# Tuning a minibinder against NikE

The starting design is a 66-residue minibinder whose three helices all touch its target, the nickel import ATP-binding protein NikE from Rhodospirillum rubrum.

Starting design: MPPDDEKEYEELLKEFEKAAKKLLKKIDPNNKEAIAKFKRFAEIQKYFYLQQGSDLKSLKDFLDFL

Target: MSPLLTARAASKSYRTVSLVGRSPAKTVLSEATVTLSEGETVALLGRSGSGKSTLARLLLGLEKPDHGTIAFRGRPLGGFSRAEWRAFRGAVQMVFQDSLGAVNPRHRVGRIIGEPLRHLTTLDDAGRAARRDALLRQVGLTPEDADKLPQQMSGGQLQRVCIARALAPGPRLLVLDEAVSNLDLMLQIQMIDLLKDLQRQTGMAYLFVTHDLRLVERFCQRVIVLDEGKIVEEAPVTGAQRFEHPASRALQRAILPARPAAASVGDDEGGRRSATR

Computed backbone of the complex, before any changes:
């Protein structure tokens, strides 16, 4: 079965120039290999500064790797025609952590969702309006929400708008860049449940970029751990996740439940136990 | 419009960065919060400009919103 999107031995470095001379190249990714298949939900787990965002940008075709290749359905991006680029950009979409920072605050919700329809599809006005209304319902909003400004929406509602916008071109992969991290736990669970329902309806793949292993265990089938620009571990997601690499274990230890310390000790107590297993 | 090739991509990227830099200079340099908010917005809007066909007006609209 052909993969949907692949980074193969992808490397990326950046340089700065100073008055004293050129700084050495700072490697942000070193020979990263990721394979994403249709309908898969894969976690990209790592700390801030691990290279997660750079790898996501390479996979989206926003930057070219210094070494290695990015391939969509087995075809390297570098050889794409105009039509192939347009198809690729519609097929791979991104949702950002900061929903308010991802929208024009002067645009009503209907316009926000409709923008990719105007740019990435050939639908006429009636088709765009019908698609917009369907997208709003798909994410658990109503067509009446199309008339609202972003400031009139809760953070959870606005993130649903951002998801609807990403769905508009009919993607095969949705990159979720810390997309639920700003939400409280109940809203995170509701958003994860929405994403699962959308996957059942569409067959989309997800790349879930996060630092939170508890959400990974609820949502993902496979986890890839990135540390200091290198993929250090890859494993199926299980209910009793056991990591080998020290960086993976550090991420696991850094996740503390939001509960009183005295109320939670050992494996049989506390909110973390009930949220993760 | 999203770029068709690497050369067009680089030209659009330069255009975006020039516009963002110009608008950033209009923010009070002592207002570090507004500067940080604008920079975060601009990084996200780069994706929409380069990949999704959005225009540069969003940068000015956000600045005016601040």
């Amino acid at each position: 079965m052909s993969p949907l999107l692949t980074a193969r031995a992808a490397s990326k470095s950046y340089r700065t120039v100073s008055l004293v001379g050129r700084s050495p190249a700072k490697t942000v990714l070193s020979e990263a290999t990721v394979t994403l298949s249709e309908g898969e939900t894969v976690a990209l787990l790592g700390r801030s500064g691990s290279g997660k965002s750079t790898l996501a940008r390479l996979l989206l075709g926003l930057e070219k790797p210094d070494h290695g290749t990015i391939a969509f359905r087995g075809r390297p991006l570098g050889g794409f025609s105009r039509a192939e680029w347009r198809a690729f950009r519609g097929a791979v979409q991104m949702v950002f952590q900061d929903s308010l920072g991802a929208v024009n605050p002067r645009h009503r919700v209907g316009r926000i969702i409709g923008e990719p329809l105007r740019h990435l599809t050939t639908l006429d006005d009636a088709g765009r309006a019908a698609r917009r209304d369907a997208l709003l319902r798909q994410v658990g909003l109503t067509p009446e929400d199309a008339d609202k400004l972003p400031q009139q929406m809760s953070g959870g509602q606005l993130q649903r708008v951002c998801i609807a916008r990403a769905l508009a071109p009919g993607p095969r992969l949705l990159v979720l860049d810390e997309a639920v991290s700003n939400l409280d736990l109940m809203l995170q669970i509701q958003m994860i449940d929405l994403l699962k329902d959308l996957q059942r309806q569409t067959g989309m793949a997800y790349l879930f970029v996060t630092h939170d292993l508890r959400l990974v265990e609820r949502f993902c089938q496979r986890v890839i751990v990135l540390d200091e620009g290198k993929i250090v571990e890859e494993a199926p997601v299980t209910g009793a996740q056991r990591f080998e690499h020290p960086a993976s274990r550090a991420l696991q230890r850094a996740i503390l439940p939001a509960r009183p310390a005295a109320a939670s000790v050992g494996d049989d107590e506390g909110g973390r136990r009930s949220a993760t297993r | 419009m999203p770029p068709d090739d690497e050369k067009e991509y680089e030209e659009l990227l330069k255009e975006f960065e020039k516009a963002a830099k110009k608008l950033l200079k209009k923010i009070d340099p002592n207002n570090k919060e507004a500067i940080a908010k604008f920079k975060r917005f601009a990084e996200i809007q780069k994706y929409f400009y380069l990949q999704q066909g959005s225009d540069l007006k969003s940068l000015k609209d956000f600045l005016d919103f601040l």

The binder's second helix sets Ile44, Tyr47 and Phe48 against target Phe96. Its N-terminal region reaches target Leu62, Lys64 and Arg82, while its third helix lies along target Asn104, Pro105 and Arg106.

All structures and binding outcomes here are computed, not measured. Each design is built from and compared with the reference, the best design so far.

## 1. P3Y, E6M, F65W

Q: If the starting design acquires P3Y, E6M and F65W, which way does binding move?

A: Downward, by prediction. Tyr3 loses proline's packing and backbone hydrogen bond with target Arg89, Met6 trades a salt bridge to target Lys64 for packing, and Trp65 loses target Gln151. The missing polar links may explain the decline.

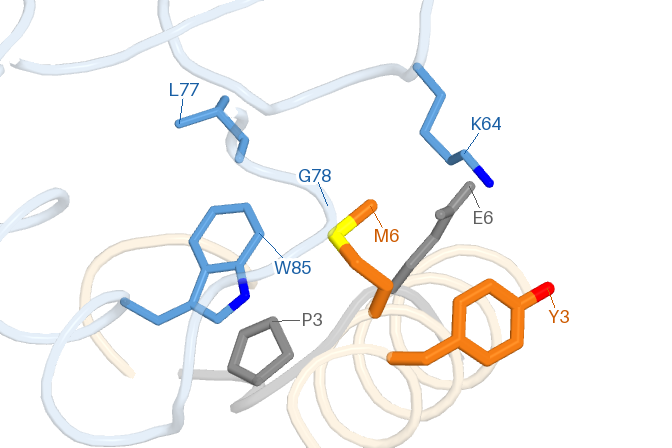
P3Y and E6M (old side chains gray, laid onto the new pose; new ones orange) with target Lys64, Gly78 and Trp85 (blue). Dashes in these pictures mark polar contacts in a single prediction; only those that persist from model to model count as bonds in the text.

## 2. S58T, F62E, D64L

Q: Would you expect S58T, F62E and D64L to help engagement?

A: No, they are predicted to hinder it. Thr58 preserves the hydrogen bond to target Asn104, but Glu62 only grazes target Pro105 and Leu64 cannot salt-bridge target Arg106. A carboxylate probably suits proline's nonpolar ring poorly.

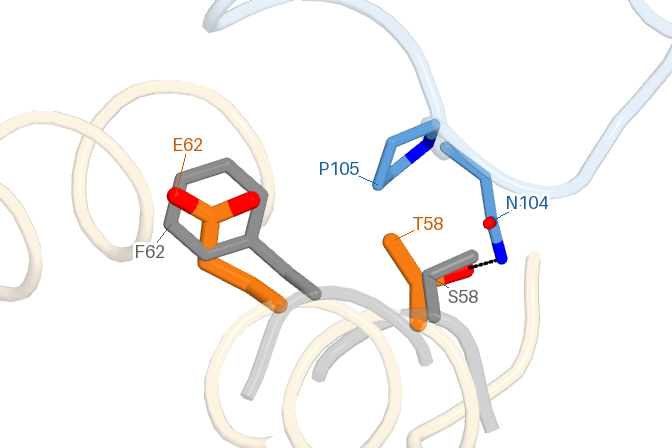
S58T and F62E beside target Asn104 and Pro105.

## 3. K46R, F48N, Q51V, Q52L

Q: Would one anticipate weaker binding with K46R, F48N, Q51V and Q52L?

A: No, better binding is predicted, and this becomes the reference. Asn48 exchanges aromatic packing for a hydrogen bond to the backbone of target Ala102. Val51 and Leu52 give up the glutamines' hydrogen bonds and rest against target Arg89 and Arg165, respectively, perhaps suiting the arginines' hydrocarbon stems. Arg46 makes no lasting contact. No single mutation can take the credit.

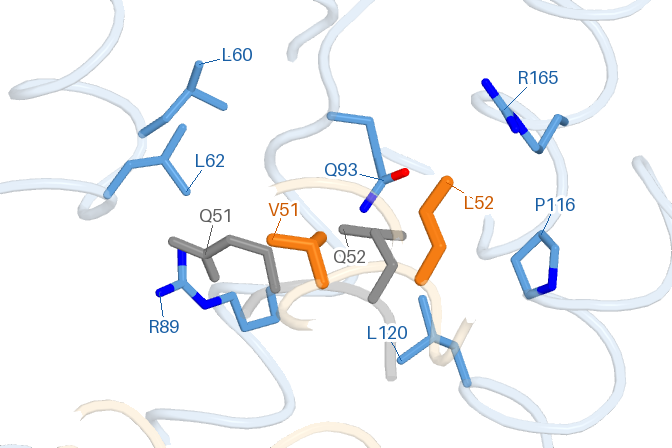
Q51V and Q52L with target Arg89, Gln93 and Arg165.

## 4. I44V, L52F, D64A

Q: How does the I44V, L52F, D64A variant compare with the reference?

A: Its predicted binding is far weaker. Val44 keeps isoleucine's partners, Ala64 stays marginal, and Phe52 adds packing with target Gln93, Pro116 and Leu120. However, binder Asn48 loses its hydrogen bond and binder Asp4 its salt bridge to target Arg86, possibly outweighing that gain.

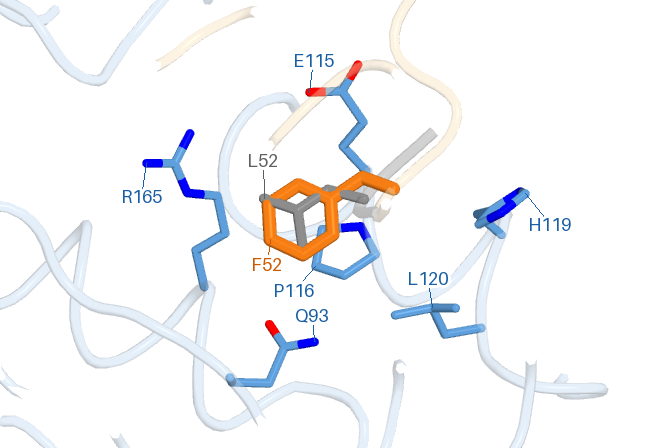
L52F among target Gln93, Pro116, Leu120 and Arg165.

## 5. D5I, V51W, L52S, S58N

Q: Suppose the reference gains D5I, V51W, L52S and S58N: where does binding go?

A: Sharply downward, in the model. Trp51 reaches target Leu60, Trp85 and Phe88, but the pose shifts. Ile5 forfeits a salt bridge to target Arg82 and Ser52 loses target Arg165, while Asn58 retains target Asn104. The bulky indole may fit only by displacing the binder.

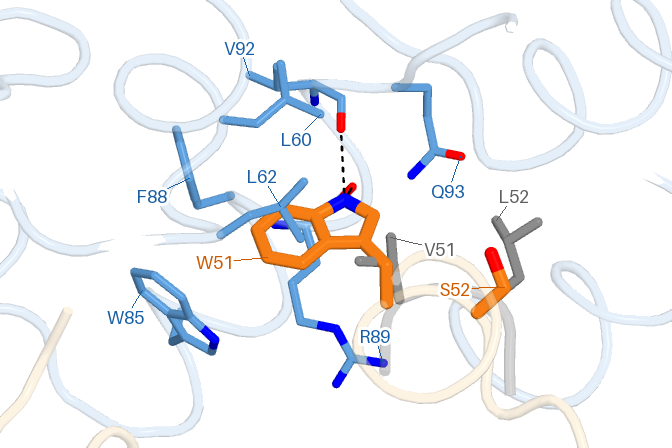
V51W and L52S near target Leu60, Trp85, Phe88 and Arg89.

## 6. D4L, L52Y, S54G

Q: Should D4L, L52Y and S54G help the binder engage?

A: No, they are expected to hinder it greatly. Tyr52 gains a hydrogen bond to target Gln93, but Leu4 drops salt bridges to target Arg82 and Arg86, and Gly54 lacks the hydroxyl that bonds to target Glu115. The new contacts apparently cannot compensate.

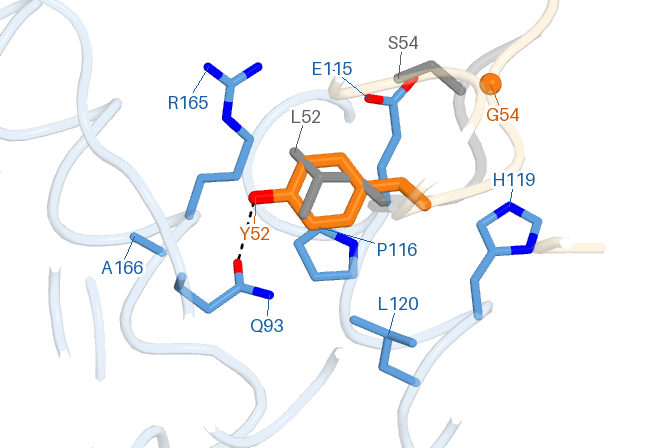
L52Y and S54G with target Gln93, Glu115 and His119.

## 7. I44T, Y47I, G53Y, S54R

Q: Would the I44T, Y47I, G53Y, S54R variant bind less well?

A: Yes, far weaker binding is predicted. In the reference, binder Ile44 and Tyr47 cover target Phe96, while binder Gly53 and Ser54 hydrogen-bond to target His119 and Glu115. The variant cannot be placed reliably, so its contacts offer no explanation.

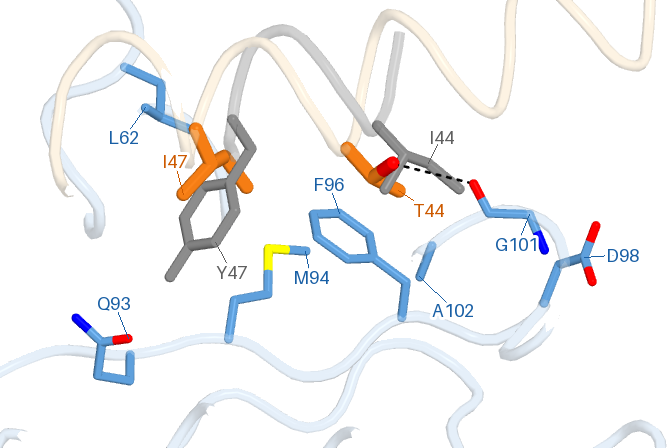
Y47I and I44T with target Leu62, Met94 and Phe96.

## 8. D4E, Y9S, G53Y

Q: How does binding compare after D4E, Y9S and G53Y?

A: It is computed to be much weaker. Glu4 holds target Arg82 but loses target Arg86. Ser9 gives up packing on target Leu62 and Trp85 and a hydrogen bond to Leu62's backbone, probably because it is too short. Tyr53 replaces a backbone hydrogen bond to target His119 with packing.

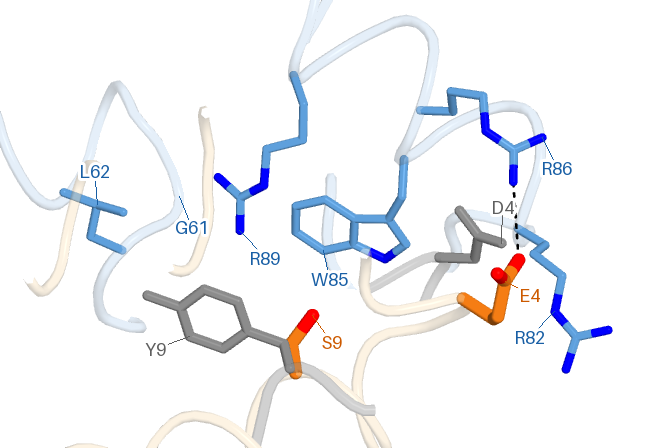
D4E and Y9S beside target Leu62, Arg82, Trp85 and Arg86.

## 9. E6L, I44F, D55Y

Q: Which direction would binding take with E6L, I44F and D55Y?

A: Steeply downward, by prediction. Leu6 removes the charge that pairs with target Lys64, and Phe44 enlarges a side chain already against target Phe96 and Ala102. Binder Asp55 has no stable contact to lose. Crowding is plausible, but no dependable pose emerges to confirm it.

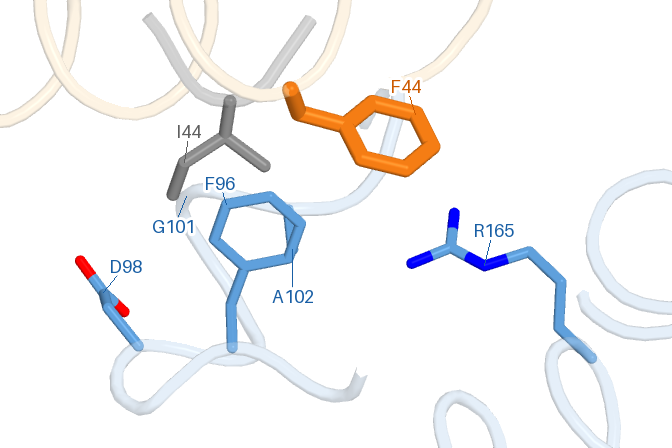
I44F with target Phe96, Asp98 and Ala102.

## 10. N48Y, L52F, D55K

Q: Would you expect N48Y, L52F and D55K to aid engagement?

A: No, modelled engagement weakens. Both new rings lie against target Arg165, and Lys55 merely brushes target Glu115. The hydrogen bonds from binder positions 48 and 53 to target Ala102 and His119 disappear, although others form. The contacts do not clearly explain the result.

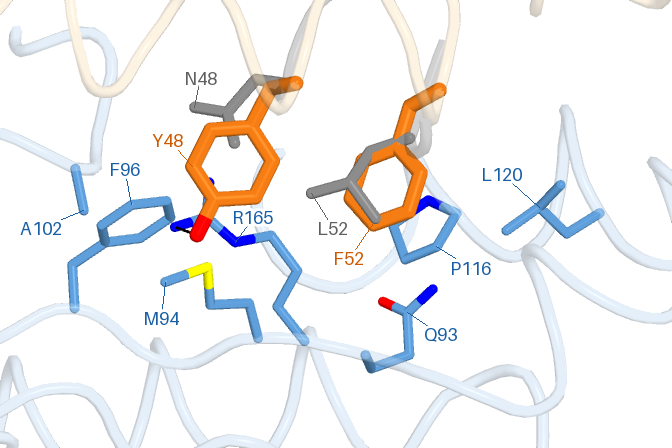
L52F and N48Y around target Phe96, Ala102, Pro116 and Arg165.

## 11. E6D, E8D, L52Q, S54L

Q: Should one anticipate poorer binding from E6D, E8D, L52Q and S54L?

A: Yes, much poorer binding is expected. Asp6 and Asp8 keep their charge but lose salt bridges to target Lys64 and Arg82, suggesting that glutamate's reach matters. Gln52 regains a hydrogen bond to target Gln93, while Leu54 loses one to target Glu115.

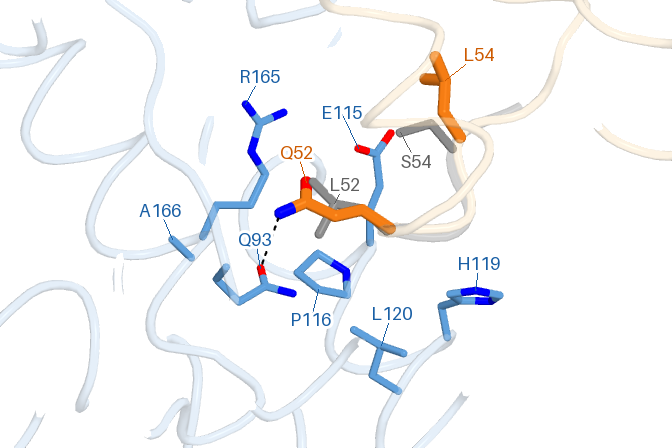
L52Q and S54L near target Gln93, Glu115 and Arg165.

## 12. P2A, I44V, D61H, F62M

Q: How does the P2A, I44V, D61H, F62M variant bind relative to the reference?

A: More weakly, in the model. Val44 keeps its partners, His61 adds a hydrogen bond to target Arg106, and Met62 adds packing with target Gly101. But Ala2 loses target His119, the pose shifts, and binder Asp4 leaves target Arg82 and Arg86, which may be the greater cost.

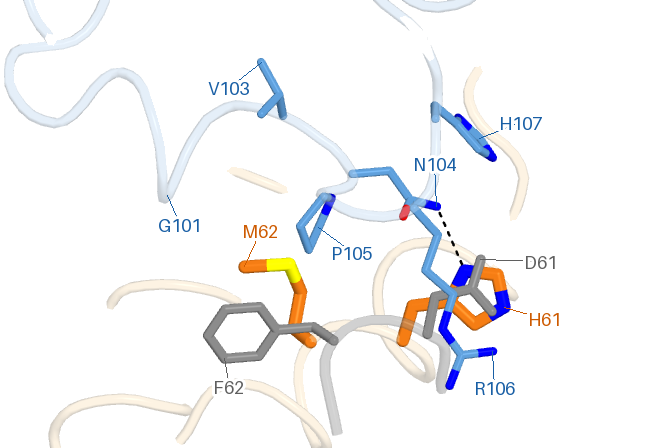
D61H and F62M along target Gly101, Asn104, Pro105 and Arg106.

## 13. Y9L, N48L, F65S

Q: If the reference takes on Y9L, N48L and F65S, how does binding move?

A: Far downward, by prediction. Leu9 and Leu48 have no polar groups to hydrogen-bond with the target backbone at Leu62 and Ala102, and neither packs closely. Ser65 abandons target Pro105 and Gln151. All three losses may contribute.

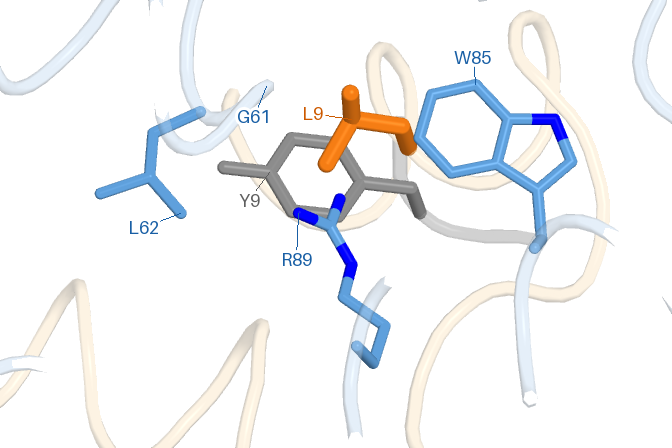
Y9L beside target Gly61, Leu62, Trp85 and Arg89.

## 14. F41Y, Y47N, F65T

Q: Are F41Y, Y47N and F65T likely to help?

A: No, they are predicted to hinder binding severely. Tyr41 gains a hydrogen bond to the backbone of target Val103, but Asn47 loses both packing and hydrogen bonding with target Met94, and Thr65 scarcely reaches target Pro105. Small polar side chains seem poor substitutes for these rings.

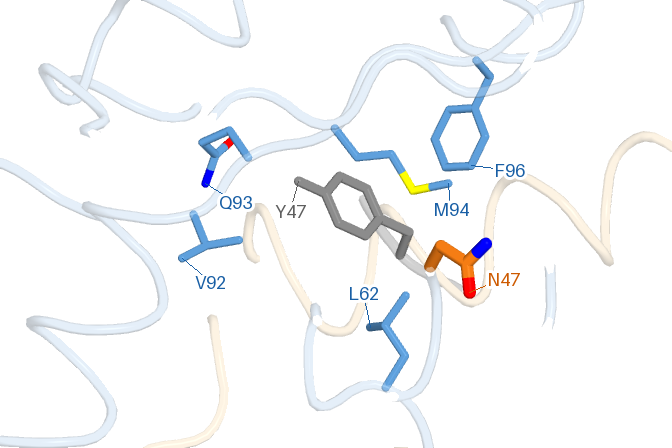
Y47N with target Leu62, Met94 and Phe96.

## 15. P2V, F41I, S58D

Q: Would one anticipate weaker binding with P2V, F41I and S58D?

A: No, tighter binding is predicted, and this becomes the reference. Asp58 salt-bridges target Arg111 and hydrogen-bonds to target His107, while its backbone bonds to target Asn104. Val2 meets target Leu120 instead of His119, and Ile41 only skims target Gly101. The new charge pair is a plausible cause, though it is never tested alone.

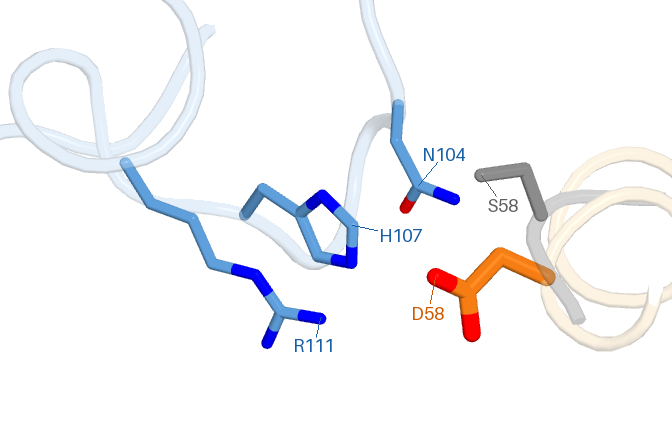
S58D with target Asn104, His107 and Arg111.

## 16. I41F, N48F, L52Q, D58S

Q: How does the I41F, N48F, L52Q, D58S variant compare with the reference?

A: Its computed binding is weaker. These mutations restore starting residues: Phe41 rests on target Gly101, Phe48 on target Phe96, and Gln52 hydrogen-bonds to target Gln93. That apparently fails to offset losing binder Asn48's bond to target Ala102 and binder Asp58's links to target His107 and Arg111.

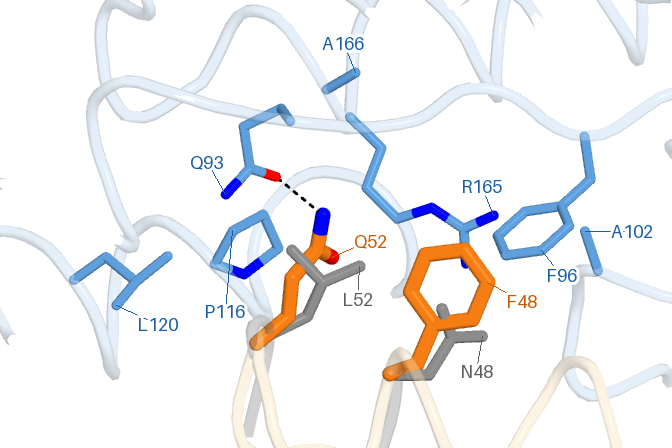
L52Q and N48F near target Gln93, Phe96, Ala102 and Arg165.

## What the predictions favor

Design 15 is the best overall, with a confidently modelled interface and far better predicted binding than the start. It carries K46R, F48N, Q51V and Q52L from design 3, plus P2V, F41I and S58D.

Final design: MVPDDEKEYEELLKEFEKAAKKLLKKIDPNNKEAIAKFKRIAEIQRYNYLVLGSDLKDLKDFLDFL

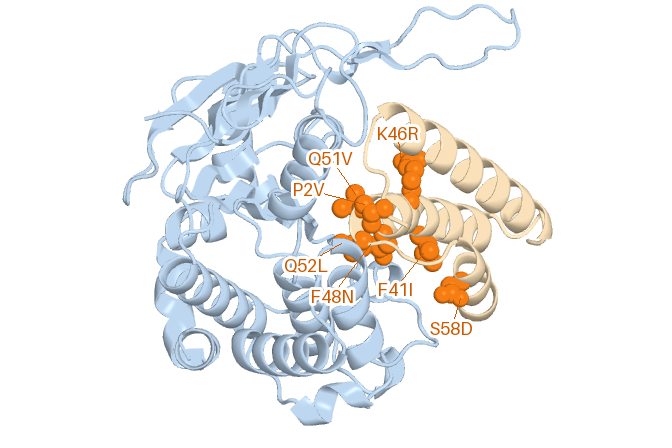
The final complex, with the target pale blue, the binder pale orange and side chains that differ from the start as orange spheres.

Because mutations always come in groups, preferences at single positions are inferences. At the center, the predictions favor binder Ile44 and Tyr47 against target Phe96, with binder Tyr9, Tyr47 and Asn48 hydrogen-bonding to the target backbone. They favor modest aliphatic side chains at binder positions 51 and 52, followed by Gly53 and Ser54, and phenylalanines at 62 and 65 against target Pro105.

Around this center, acids suit the target's basic patches: binder Asp4, Asp5 and Glu8 pair with Arg82, Glu6 with Lys64, Asp58 with Arg111, and Asp61 and Asp64 with Arg106.

The predictions discourage neutralizing or shortening the binder's N-terminal acids, shrinking its aromatics at 9, 47 and 65, and placing rings at 51 to 53, where designs fare worse even when local contacts increase.